Target, holo-[acyl-carrier-protein] synthase: MIKSGLSIVETKEIETLKPLEKFFTKSEIEESKRKIQSLAGKLAGKKSFLIAAGINNVDILNKIEIKKRSSGKPYIKINDFSIKKNLEEKCISISISHIEKFAVAFCLIYDKKETGIP

Starting nanobody, numbered sequentially along the chain: QVQLQESGGGLVQAGGSLRLSCAKSGRYSILDAMGWFRQAPGKEREFVAAIRKIDGSTNYADSVKGRFTILRDKGMNTAYLQMNSLEPEDTAVYYCAASFDVSLNERYFGFWGQGTQVTVSS

The two are predicted to dock like this:
């Protein structure tokens, strides 16, 4: 079974998010250097993940984190035990794009065993 | 604590009008769609209307088209339901709802207010 989520975040929205620590991990804030374009990408990625996972909880936003592999490809690190356990047999794929005023993210969640995808 | 707060319900005569408001705050400010659902006594909760933050596009239940209008402020910190030409059949508890999902699909509304009573007398 494959689940998906799409999110669009206007970069100006980041300016209204106070304090940032309610929406981002300390690592995300430091990596982004508080730049609104970078934070909008991370928020879009996390919202796309929450949609794909069917999670209706805004209080975990600072317990999940967008990181980058050495290739530059984004991935999500889940610091919440309950969510991590619920998704332990799943693959999570995230892509993030930026255009002028927006960040756009797409998330797929799927089973390796059912799809044969390594 | 409730982060979606409805107001504006009450008693009105048939043919009258009411305007409901729903405010969101805190972390709920990142939600991308707001909408209204209603539940009459003994009936299942039903979709009424929804609005998207990014472009203001809307979706309405057939039973309220032309009579109800959903509106929002620019940042979608508040959504409104203007209800005109009210009928006794519109009597229900009206719930504000919100979603991460921009599709306006009623299945994806997962954040709910406590509801406000609307009573339409004949």
């Amino acid at each position: 079974m494959i689940k998906s989520g799409l999110s669009i975040v206007e970069t100006k929205e980041i300016e209204t998010l106070k304090p940032l620590e309610k929406f981002f991990t300390k690592s995300e804030i430091e990596e982004s250097k508080r730049k609104i374009q970078s934070l909008a990408g991370k928020l879009a990625g996390k919202k796309s993940f929450l949609i794909a996972a069917g999670i209706n909880n805004v209080d975990i936003l600072n317990k999940i984190e967008i990181k980058k592999r050495s290739s530059g490809k984004p991935y999500i690190k889940i610091n919440d035990f309950s969510i991590k356990k619920n998704l332990e047999e799943k693959c999570i794929s995230i892509s993030i794009s930026h255009i002028e005023k927006f960040a756009v993210a797409f998330c797929l969640i799927y089973d390796k065993k059912e799809t044969g995808i390594p | 604590q409730v982060q979606l707060q409805e107001s504006g319900g009450g008693l009105v005569q048939a043919g009258g009008s009411l305007r409901l408001s729903c405010a969101k705050s805190g972390r709920y400010s990142i939600l991308d769609a707001m909408g209204w659902f209603r539940q009459a006594p003994g009936k299942e909760r039903e979709f009424v209307a929804a609005i998207r933050k990014i472009d203001g596009s809307t979706n309405y239940a057939d039973s309220v088209k032309g009579r109800f209008t959903i509106l929002r402020d620019k940042g979608m910190n508040t959504a409104y339901l203007q209800m005109n030409s009210l009928e006794p059949e519109d009597t229900a508890v009206y719930y504000c709802a919100a979603s991460f999902d921009v599709s306006l699909n009623e299945r994806y509304f997962g954040f709910w207010g406590q509801g406000t009573q609307v009573t339409v007398s004949s």

Nothing here was measured experimentally; all structures and binding effects are computational predictions.

R27→Q + F100→L appeared to have no real effect on predicted binding. In CDR1, Q27 stayed against target K22 and V58 but lost F23 and the salt bridge to D59. In CDR3, L100 kept target L50 and I51 while releasing K47 and V58. A new hydrogen bond from the binder's Q1 backbone to target D59 may have compensated. The starting nanobody remained the template.

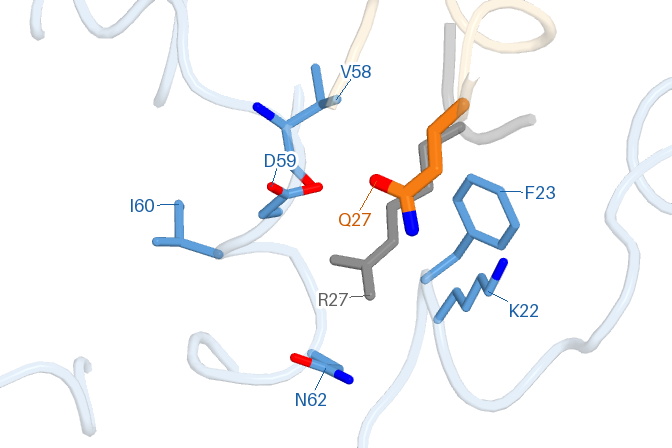
R27→Q near target K22, F23, V58 and D59, with the old side chain gray, the new one orange and target residues blue. Dashes in these pictures mark polar contacts in a single prediction; only those that persist from model to model count as bonds in the text.

Applied to the template, F100→S strongly disfavored predicted binding. The phenyl ring had rested against target K47, L50, I51 and V58, and with serine the complex could not be modelled reliably. This largely nonpolar patch probably needed more hydrophobic bulk than serine offered.

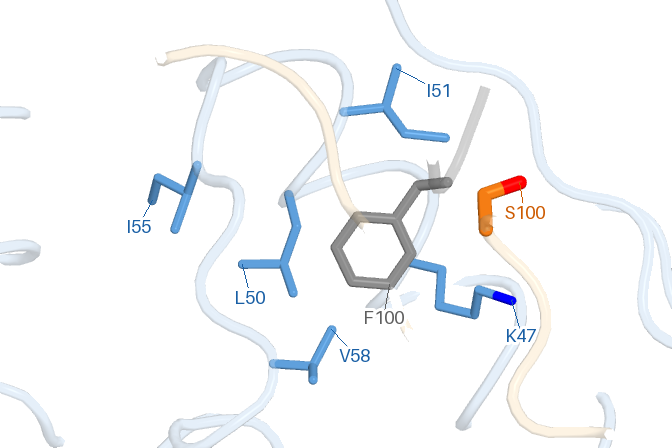
F100→S beside target K47, L50, I51 and V58.

S29→L + K53→F + G110→S greatly weakened predicted affinity, leaving no dependable binding geometry. Binder S29 and G110 had only grazed the target, whereas K53 in CDR2 had formed a salt bridge with target E13. Removing that charge was a plausible cause, though it was not tested alone.

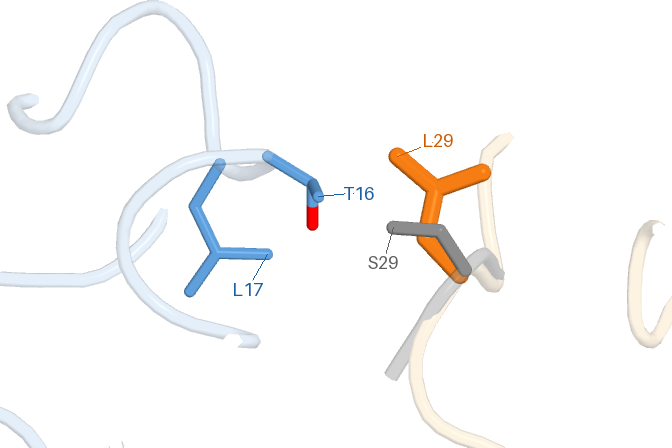
S29→L near target T16 and L17.

Y108→M + G110→E was examined, and modelled binding was diminished. M108 lost tyrosine's marginal contact with target N56, while E110 settled against that residue. Binder F111 came away from target N57 and V58, suggesting that the pair had disturbed neighboring CDR3 packing.

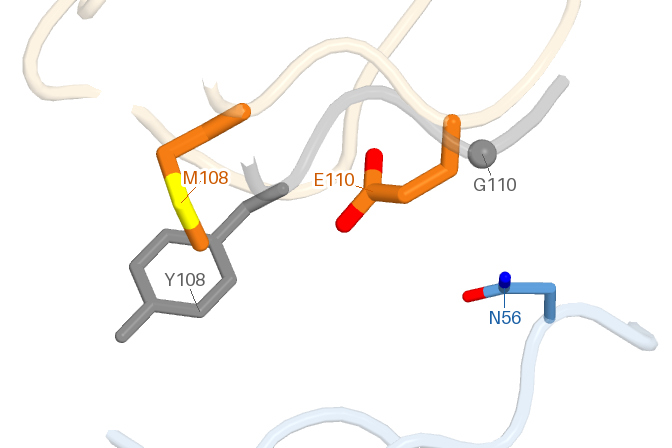
Y108→M + G110→E with target N56.

Introducing Y28→W + I30→L + F100→I decreased computed affinity. W28 touched target F23 instead of V58. L30 kept its backbone hydrogen bond to target K47 but no longer packed against L17 or K47, and I100 lost target K47 and V58. All three were hydrophobic, so shape may have been the problem.

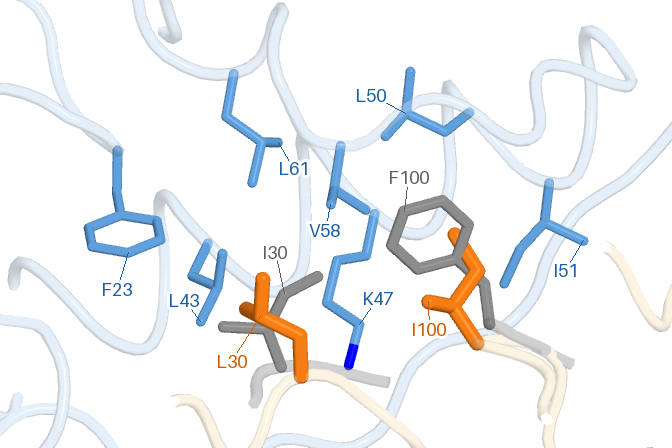
I30→L + F100→I among target F23, L43, K47, L50, I51 and V58.

R27→S + D32→I + F100→L sharply weakened the predicted interaction, and the nanobody could not be placed with confidence. The mutations removed the charges that had paired binder R27 with target D59 and binder D32 with target K47, which may have left CDR1 poorly anchored.

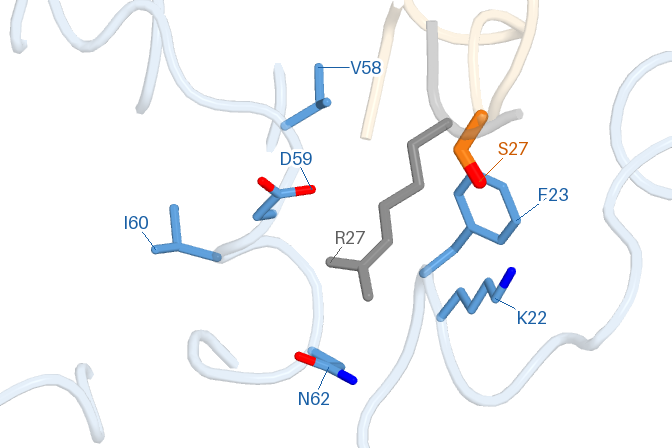
R27→S laid onto the template's pose, near target K22, F23, V58 and D59.

D32→S + F100→L appeared to improve predicted binding, and this design became the template. D32 had paired with target K47 but also sat near the like-charged target E13. Neutral S32 hydrogen-bonded to K47, presumably without that repulsion. L100 lay against target K47, L50 and I51, and binder Q1 gained hydrogen bonds to target N56, V58 and D59. Neither mutation could be credited separately.

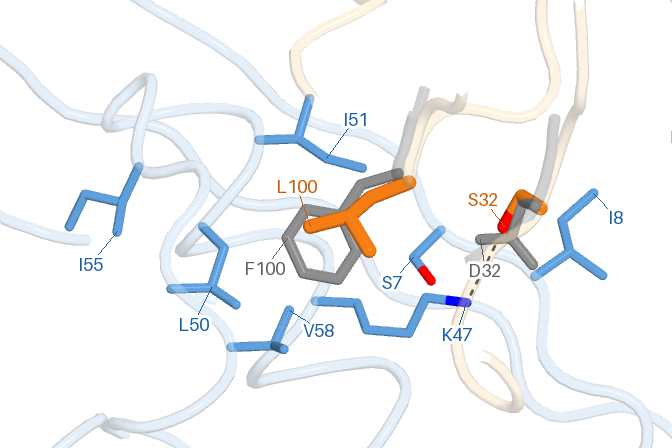
D32→S + F100→L near target I8, K47, L50 and I51.

Applied to the new template, L100→F + V102→L + R107→E heavily disfavored modelled binding. F100 regained target V58, L102 reached target I8, and E107, like the arginine before it, made no lasting contact. Binder Q1, however, lost its hydrogen bonds to target N56, V58 and D59, which may have outweighed the added packing.

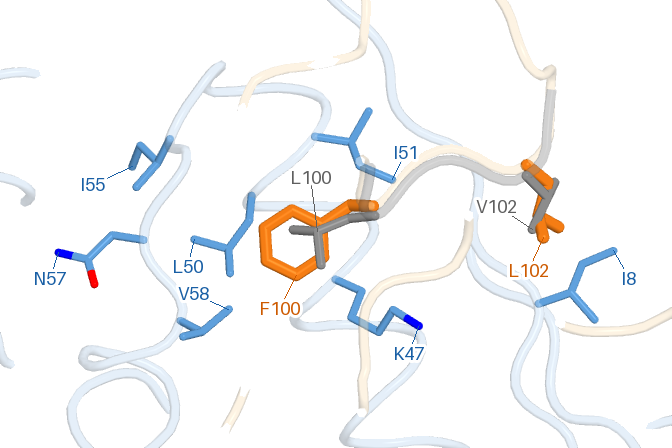
L100→F + V102→L with target I8, K47, L50, I51 and V58.

R27→N weakened predicted affinity. Arginine had stretched across target K22, F23, V58 and D59. The shorter asparagine packed only against F23 and replaced the D59 salt bridge with a hydrogen bond, so lost reach, lost charge or both probably mattered.

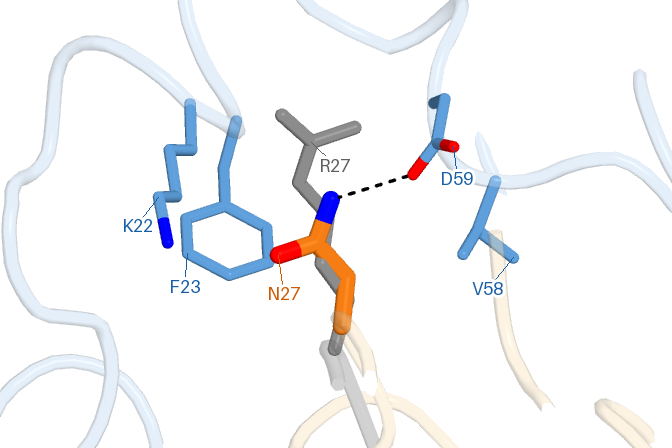
R27→N beside target K22, F23, V58 and D59.

When D101→E was examined, computed binding was essentially unaffected. D101 had skimmed target L6 and I51, and the longer glutamate leaned on I51. An extra methylene with the same charge apparently added little, and the template kept D101.

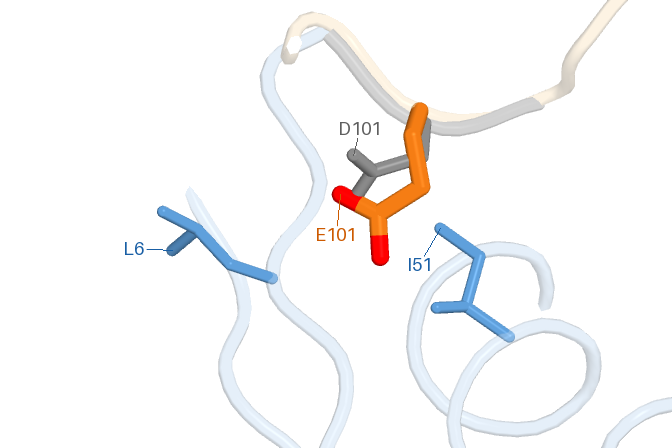
D101→E near target L6 and I51.

Introducing Y108→R increased predicted affinity, and the mutation was carried forward. Tyrosine had lain against target I51, whereas arginine hydrogen-bonded to the backbone of target S4, in a strand. Its long, flexible side chain and hydrogen-bond donors likely suited that polar site. The gain came despite binder I30 losing contact with target L61.

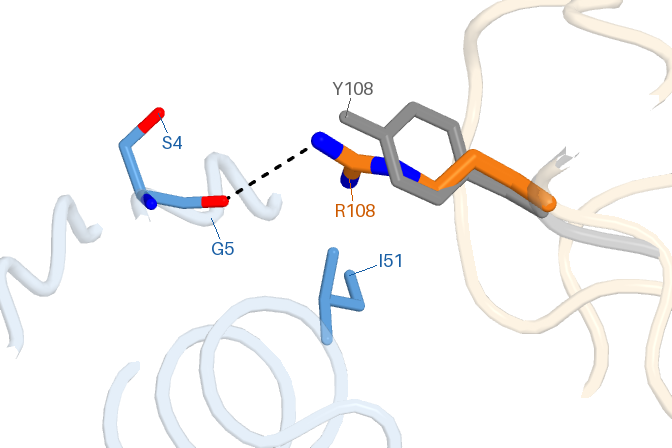
Y108→R with target S4, G5 and I51.

Y28→F left the modelled interaction about the same and was not adopted. Neither ring held a persistent target contact, so the hydroxyl seemed dispensable. Binder I54 picked up target I8 without evident benefit.

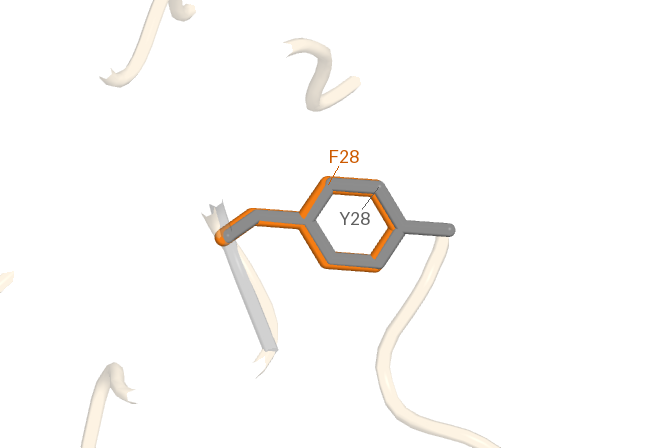
Y28→F, with no target residue close enough to be drawn.

R27→Y + I54→F appeared to impair predicted binding. Y27 covered target K22, F23 and V58 and hydrogen-bonded to K22, but gave up the D59 salt bridge. In CDR2, the bulkier F54 lost isoleucine's contact with target F102. Either mutation could have been responsible.

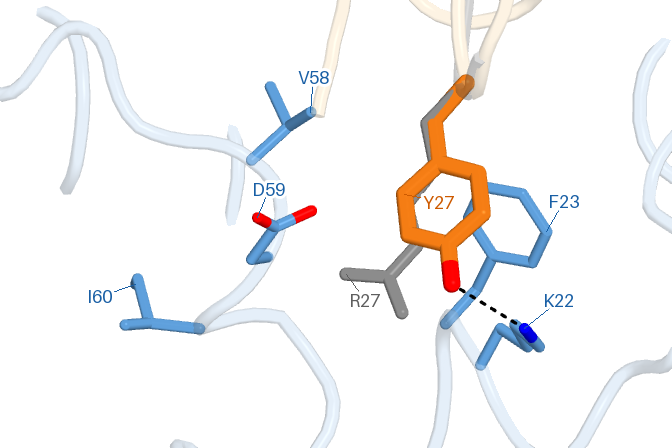
R27→Y against target K22, F23, V58 and D59.

Applied to the template, R27→K + L100→I + D101→E disfavored computed binding. K27 preserved the salt bridge to target D59 and bonded to the backbone of K22 and V58, while E101 stayed on target I51. I100 lost target V58, hinting that a β-branched side chain fitted less well, although this was not isolated.

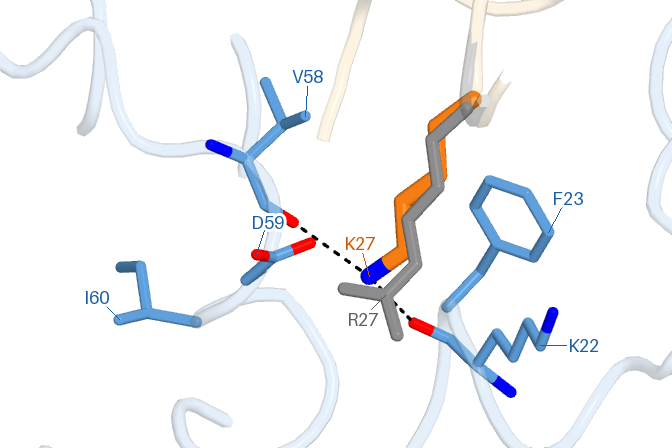
R27→K near target K22, F23, V58 and D59.

L100→Y + G110→H greatly weakened predicted affinity. Y100 added contact with target K47, H110 met target I51, and binder Y28 engaged target K18 and K22. Yet binder Q1 lost its hydrogen bonds, as it had when phenylalanine returned to position 100. The larger side chains may have shifted how the nanobody sat.

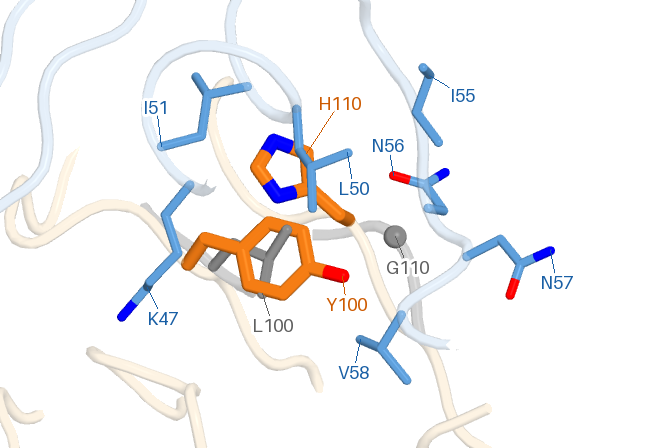
L100→Y + G110→H among target K47, L50, I51, N56 and V58.

R27→E + S29→K + S32→Y was examined, and expected binding was severely diminished, with no trustworthy pose. In the template's geometry, E27 would have faced the like-charged target D59, K29 would have lain near target T16 and L17, and Y32 would have put a large ring where serine bonded to target K47. Repulsion and crowding were both possible.

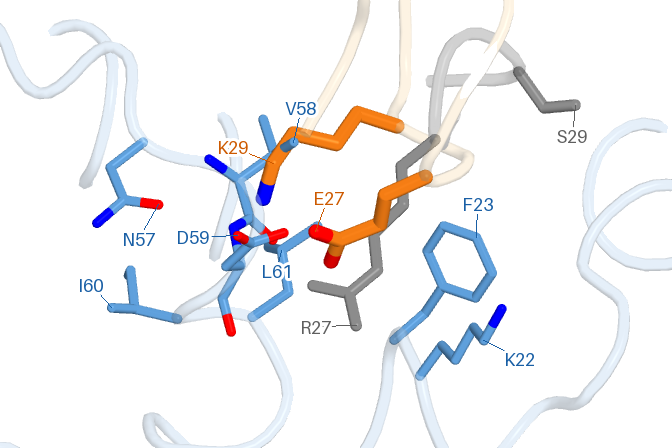
R27→E + S29→K laid onto the template's pose, near target K22, F23, V58 and D59.

Introducing R27→M + Y28→F + V102→F increased predicted affinity, making this design the template. M27 gave up the salt bridge to target D59 but kept its flexible nonpolar chain on K22, F23 and V58. F28 stayed off the target. Binder F102 reached target strand residues L6 and I8, where valine had made no stable contact, and binder I54 also gained I8. This new hydrophobic coverage plausibly helped, though the three mutations came together.

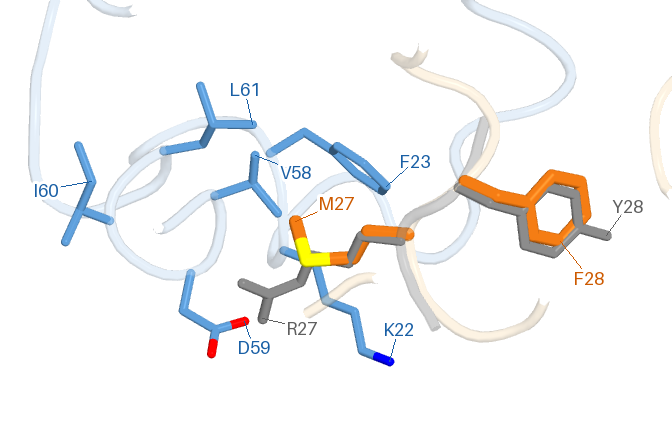
R27→M + Y28→F with target K22, F23, V58 and D59.

F102→L + G110→R markedly weakened the predicted interaction. L102 held target I8 but lost L6. R110 contacted target G54 and N56 and bonded to the G54 backbone, while binder R108 lost target S4 and I51, and binder F111 lost target V58. The new arginine may have displaced its CDR3 neighbors, but the lost ring could also have contributed.

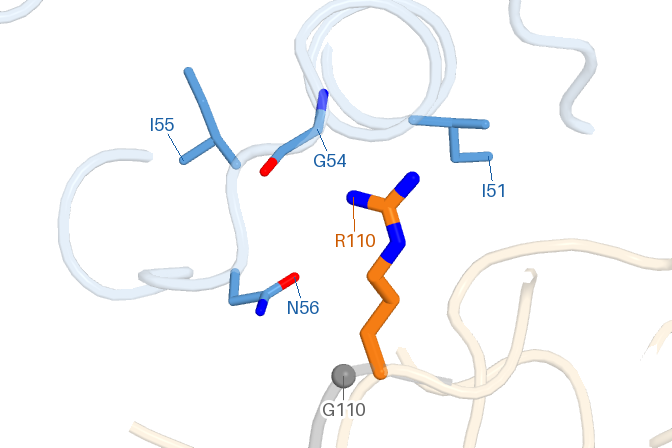
G110→R near target I51, G54, I55 and N56.

The best design carried R27→M + Y28→F + D32→S + F100→L + V102→F + Y108→R. It had a confidently modelled interface and was predicted to bind far better than the starting nanobody.

Final sequence: QVQLQESGGGLVQAGGSLRLSCAKSGMFSILSAMGWFRQAPGKEREFVAAIRKIDGSTNYADSVKGRFTILRDKGMNTAYLQMNSLEPEDTAVYYCAASLDFSLNERRFGFWGQGTQVTVSS

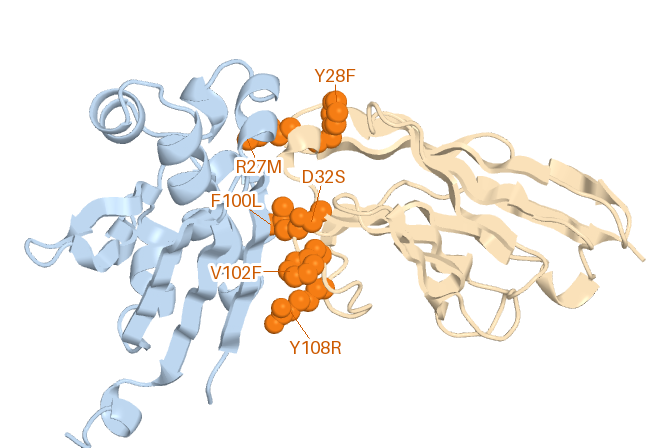
The final complex, with the target pale blue, the binder pale orange and side chains that differ from the start as orange spheres.

Overall, the predictions favored well-fitted hydrophobic side chains supported by hydrogen bonds. In CDR3, that meant leucine at 100 on target L50, I51 and V58, phenylalanine at 102 on target L6 and I8, and arginine at 108 reaching the target S4 backbone, the only gain traced to a single mutation. In CDR1, it meant a long, flexible side chain at 27 across target K22, F23 and V58, not necessarily charged, and a small neutral hydrogen-bonding residue at 32 beside target K47. Unchanged binder residues also carried the interface: I30 on target F23, L43 and K47, I54 on target I8 and F102, F111 on target N56 and V58, and Q1 bonded to target N56 and D59.

The predictions disfavored serine at binder position 100 and asparagine at 27. On evidence from combined mutations only, they also argued against isoleucine or tyrosine at 100, serine or glutamate at 27, bulky residues at 32, and replacing G110. Added contacts did not improve modelled binding in designs where Q1 or R108 let go of the target entirely.